# Design review: a helical minibinder against an amino acid aminotransferase

A tryptophan, set in a loop beside a pair of cysteines, was the most distinctive residue of this site on an amino acid aminotransferase from the Bacteroidota/Chlorobiota group. The site also held several lysines, an arginine and a second loop bearing tyrosine and phenylalanine. All structures and binding outcomes described here came from computation, and none was measured.

Target sequence: MKKLVVAFALFLVSSWVMAQKQYGEKITEANAVAVSELPKLMQGKKTLDTKLTGKIESVCQKKGCWMQLDLGNGQKMRVKFKDYAFFVPKDAAGKQVIIEGVASKETIDVATQKHYAEDAKKSKEEIAKITQSKEELSFEAKGVIIK

Starting binder, 94 residues: SSKKFRREVLRLADKLLKKVRKLVEKGLLKKSKKVWKKIMKGASDEIQAAVAQVDNAAKKIIKKKGTLTDKDIKELKKLADEIAKEMSDPDDDQ

Helix 3 of the binder supplied most of the starting interface. Its D45 lay against target W66 and K80 and formed salt bridges with R78 and K80. Binder E46 hydrogen-bonded to W66 and rested against C60, K62 and C65. Binder Q48, A49 and A52 gathered around target Y84, with A49 also meeting C65 and F87. From helices 1 and 4, binder F5 and M87 reached target K62 and K63, respectively. This design served as the current lead at the outset.

## 1. A49V+M87L

With A49V+M87L, the binder was predicted to bind much worse. No reliable pose emerged, so the new contacts were unknown. Binder A49 had sat among target C65, Y84 and F87, where a branched valine may not have fitted, although replacing the methionine beside target K63 could also have mattered.

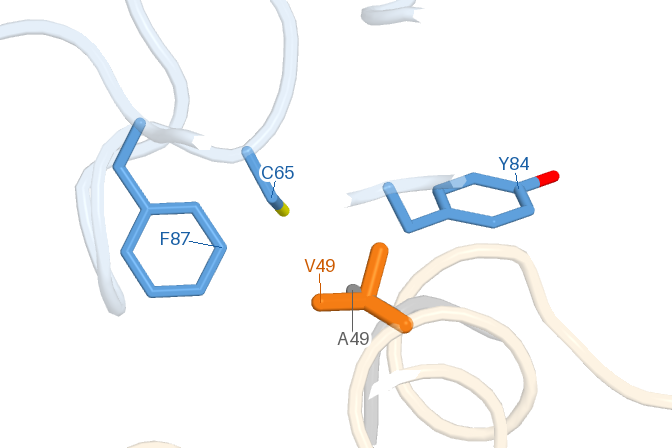
Binder A49V beside target C65, Y84 and F87, with the old side chain gray, the new one orange and target residues blue. In every panel, a dashed line is a polar contact in that particular model; some don't hold up in repeat predictions, and the text doesn't count them.

## 2. E46K+M87I

Predicted affinity fell sharply with E46K+M87I, and the binder could not be placed with confidence. Lysine removed the carboxylate that had hydrogen-bonded to target W66 and brought positive charge toward target K62. That was a plausible cause, but it could not be separated from the helix 4 substitution.

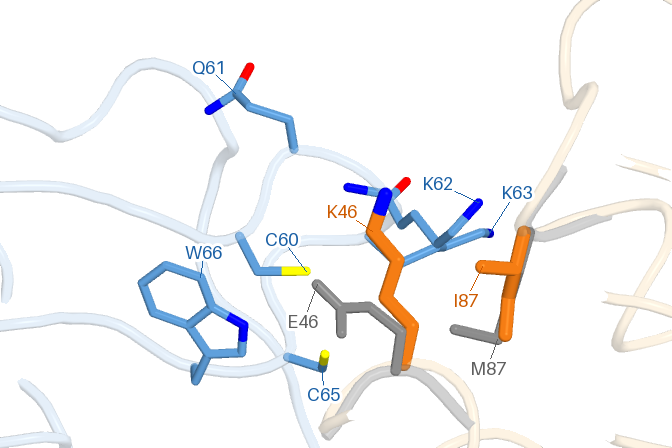
E46K+M87I laid onto the earlier pose, near target C60, K62, K63, C65 and W66.

## 3. A49P+M87I

A49P+M87I made the modelled interaction far weaker, again leaving no dependable pose. Proline lacks a backbone amide hydrogen and may have distorted helix 3 where it met target C65, Y84 and F87. The share due to M87I was unknown. The starting design remained the current lead.

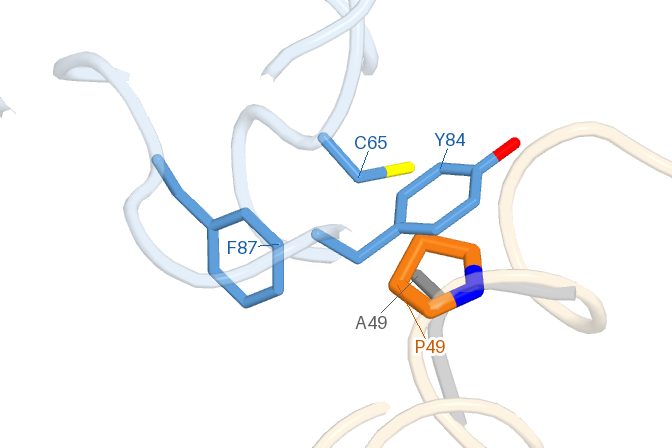
A49P laid onto the earlier pose, beside target C65, Y84 and F87.

## 4. V35A+M87F

Predicted binding improved with V35A+M87F, which became the current lead. The binder's new phenylalanine kept the contact with target K63 and also reached the target's own F87. The pose shifted: binder Q53 gained a hydrogen bond to the backbone of target Y84, while binder D45 stopped nestling against K80 but kept its salt bridges.

An aromatic ring suits both a lysine's hydrocarbon stem and another ring, making M87F the likelier contributor. Position 35 in helix 2 had no persistent target contact in either form, but an indirect effect remained possible.

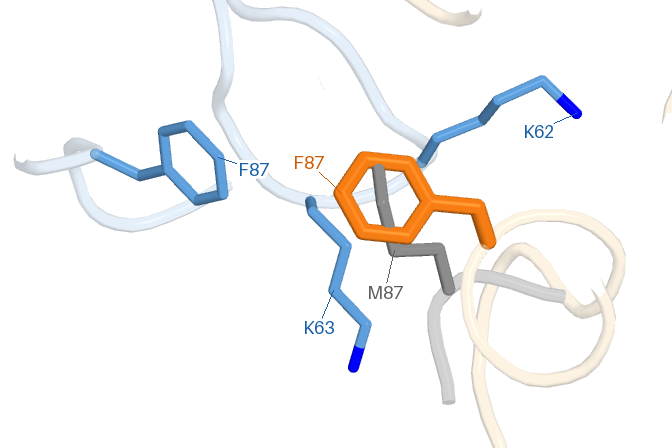
Binder M87F with target K62, K63 and F87.

## 5. S32L+W36Y

S32L+W36Y was predicted to bind better and was carried forward as the current lead. Both positions lay in helix 2, and neither had held a steady contact with the target. Leucine still made none, while the tyrosine just grazed target Y84. Elsewhere, binder E86 gained a salt bridge with target K63. Subtle repacking of the binder may have favored that pairing, though neither substitution could be credited alone.

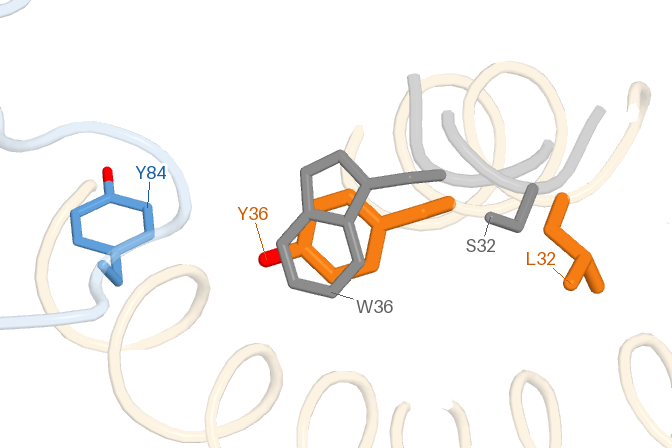
S32L+W36Y on the binder, with target Y84.

## 6. F5Q+Q53S

Predicted binding was much weaker with F5Q+Q53S, and no trustworthy pose was found. Binder F5 had leaned on target K62, and binder Q53 had hydrogen-bonded to the backbone of Y84. Glutamine offered less nonpolar surface than the ring, and serine was probably too short to reach that backbone.

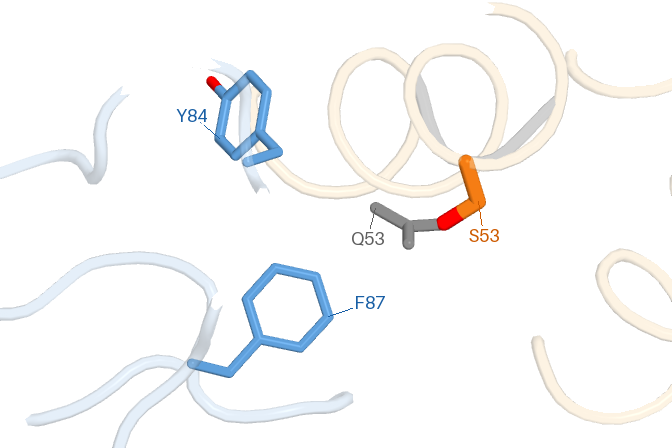
Q53S laid onto the earlier pose, near target Y84 and F87.

## 7. F5L+F87Y

F5L+F87Y brought a large drop in predicted affinity. Leucine did not maintain the contact that binder F5 had made with target K62. Tyrosine stayed against target K63 but lost target F87. Although both substitutions were conservative, the results suggested that a flat ring mattered at position 5, that a hydroxyl was poorly accommodated at binder position 87, or both.

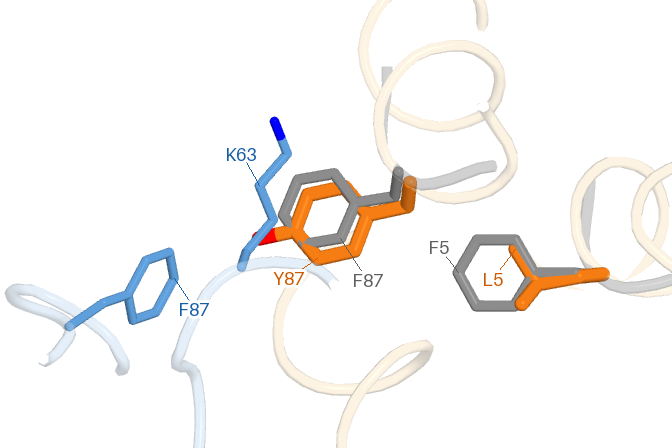
F5L+F87Y with target K63 and F87, the old binder laid onto the new pose.

## 8. Q48L+A52R

The modelled interaction became far weaker with Q48L+A52R. Both helix 3 positions touched target Y84 before and after, so the contacts did not explain the loss. A bulky, charged arginine may have suited the alanine's place poorly, or the glutamine's polarity may have been useful.

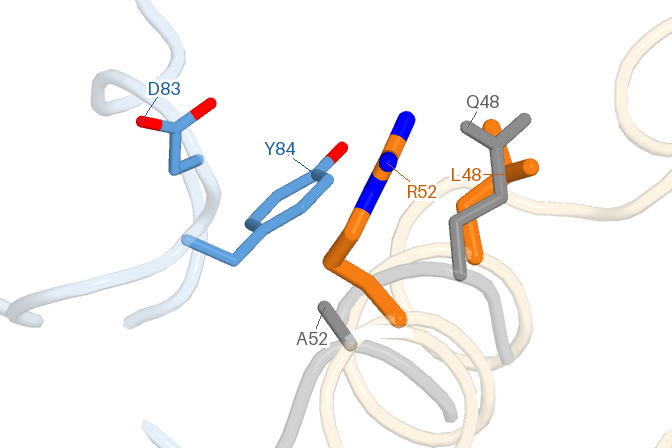
Q48L+A52R beside target D83 and Y84.

## 9. E25K+I39L

Predicted affinity rose with E25K+I39L, and this design became the current lead. Neither position 25 in helix 1 nor position 39 in helix 2 engaged the target consistently, before or after. The contacts offered no explanation, though an effect on the binder's own fold or overall charge was conceivable.

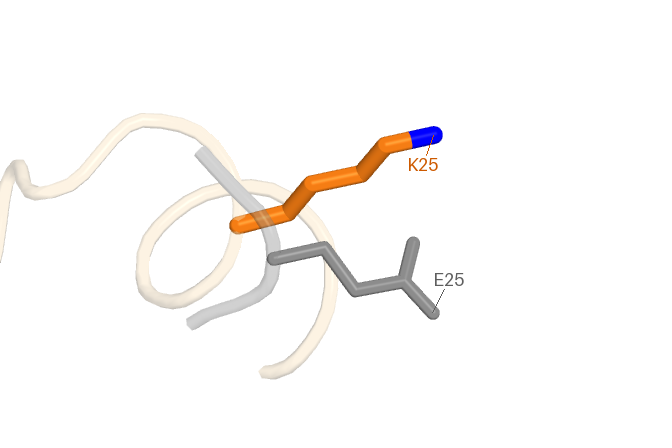
Binder E25K, with no target residue close enough to be drawn.

## 10. F5D+F87M

The F5D+F87M design was predicted to bind far worse. Aspartate traded the ring's contact with target K62 for a salt bridge, while methionine held neither target K63 nor target F87. Binder Q53 lost its hydrogen bond to Y84, and binder E86 no longer lay against K63. The new charge pair apparently could not make up for removing both rings.

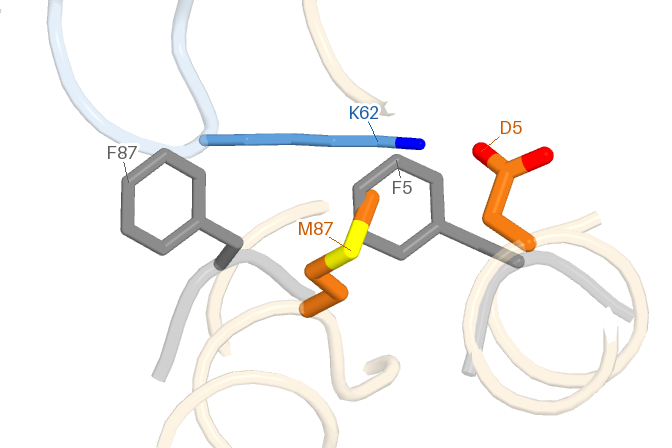
F5D+F87M with target K62, the old binder laid onto the new pose.

## 11. E86K+F87E

Predicted binding was greatly reduced by E86K+F87E. Lysine at position 86 gave up the interaction with target K63, as expected of like charges. The new glutamate took over that salt bridge, stayed against K63 and hydrogen-bonded through the backbone to K62. However, contact with target F87 disappeared, along with the bond from binder Q53 to Y84. Moving the acid along helix 4 seemed a poor exchange for the ring.

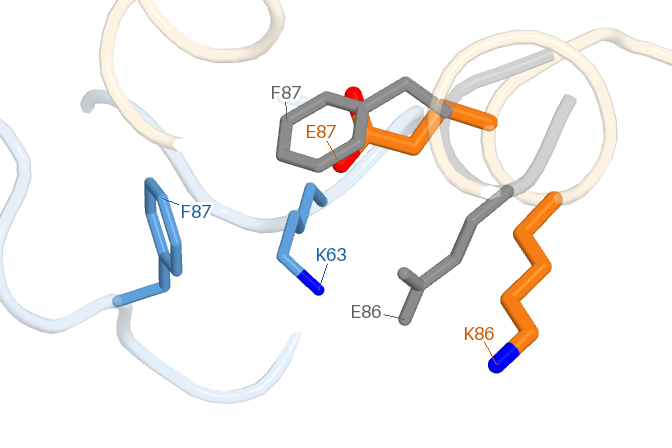
E86K+F87E on the binder, with target K63 and F87.

## 12. F5Q+D45I

F5Q+D45I weakened the modelled interaction greatly. Glutamine only brushed target K62. Isoleucine kept contact with target W66 and reached Y84, but could not replace the aspartate's salt bridges to R78 and K80, a likely cost.

The surrounding interface also rearranged. Binder Q48 gained a hydrogen bond to Y84, and binder Q53 left the Y84 backbone to rest against target F87. The two F87 rings parted, and binder E86 no longer lay along K63.

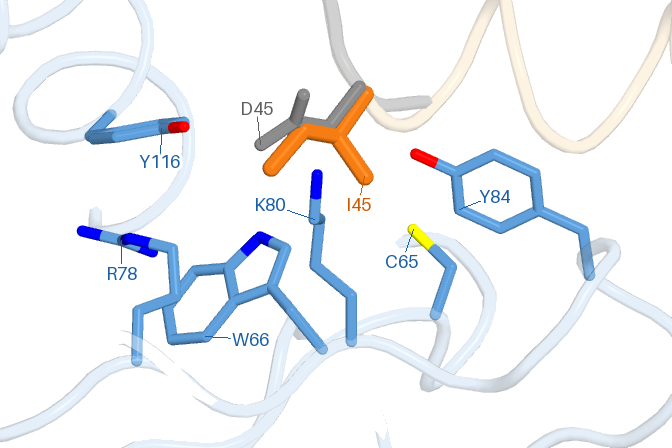
D45I among target C65, W66, R78, K80 and Y84, the old binder laid onto the new pose.

## 13. N56F+F87L

With N56F+F87L, predicted affinity fell steeply and the pose became uncertain. In the current lead, binder N56 on helix 3 hydrogen-bonded to the backbone of target D83, something a phenylalanine side chain could not do. Leucine also removed the ring that had spanned target K63 and F87. Either change could have been responsible.

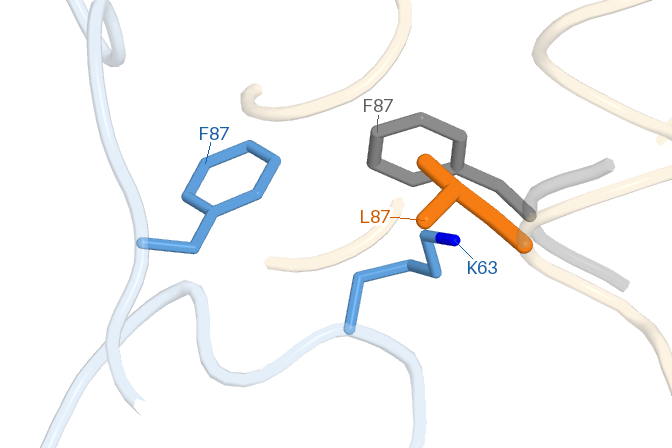
Binder F87L laid onto the earlier pose, with target K63 and F87.

## 14. Y36I+E46D

Y36I+E46D was predicted to bind much worse. Isoleucine lost the tyrosine's faint contact with target Y84. Aspartate stayed against target K62 but lost C60, C65 and the hydrogen bond to W66. Because the charge was preserved, this suggested that glutamate's extra reach mattered, although Y36I may have contributed.

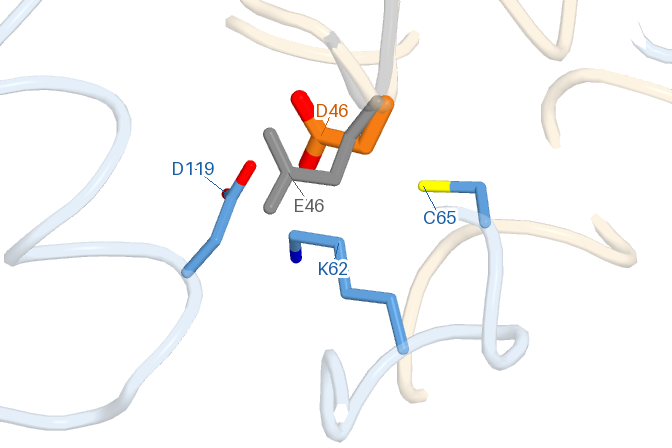
E46D with target K62, C65 and D119, the old binder laid onto the new pose.

## 15. E46R+S88A

Predicted binding was far weaker with E46R+S88A. Arginine retained only target K62 among the glutamate's partners, and binder F5 lost its contact with that lysine. Alanine also dropped the light touch that binder S88, in a loop, had made on K62. Like lysine and aspartate before it, arginine appeared a poor stand-in for a side chain that was both long and acidic.

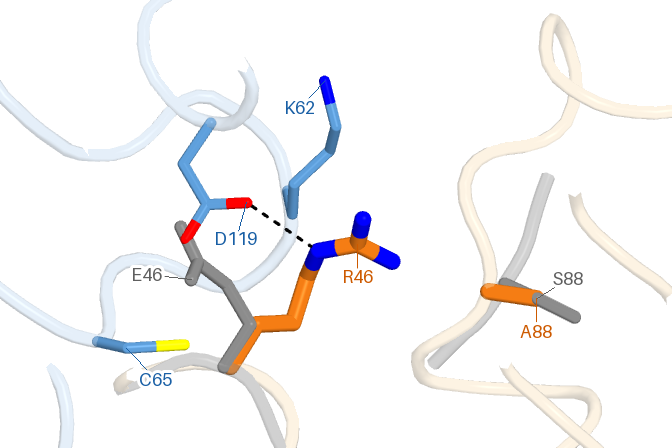
E46R+S88A with target K62, C65 and D119, the old binder laid onto the new pose.

## The resulting binder

The best design overall was design 9, which carried E25K+S32L+V35A+W36Y+I39L+M87F. It was predicted to bind far better than the starting binder, and its interface was modelled with confidence.

Final sequence: SSKKFRREVLRLADKLLKKVRKLVKKGLLKKLKKAYKKLMKGASDEIQAAVAQVDNAAKKIIKKKGTLTDKDIKELKKLADEIAKEFSDPDDDQ

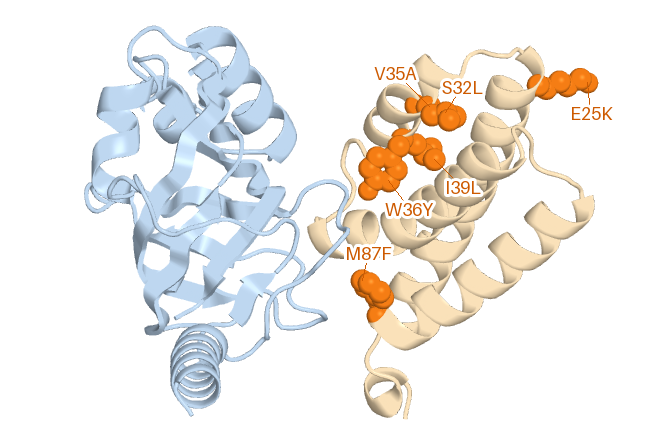
The whole final complex, with the target pale blue, the binder pale orange and side chains that differ from the start as orange spheres.

## What the predictions favored at this site

Substitutions always came in pairs, so each positional preference was an inference. On binder helix 3, the predictions favored aspartate at 45 for target R78 and K80, and glutamate at 46 to reach W66 and the cysteines. Around target Y84, they favored glutamine at 48 and small alanines at 49 and 52. The amides of binder Q53 and N56 suited the backbones of target Y84 and D83.

Outside that helix, the predictions favored phenylalanine at binder position 5 against target K62, glutamate at 86 paired with K63, and phenylalanine at 87 spanning target K63 and F87. All the predicted gains involved substitutions with little or no target contact, making helix 2 a reasonable region to explore further.

The changes to avoid, on these predictions, were removing, shortening or reversing the acids, replacing the alanines with bulkier residues or proline, dropping the backbone-binding amides, and trading either phenylalanine away, even for a new salt bridge.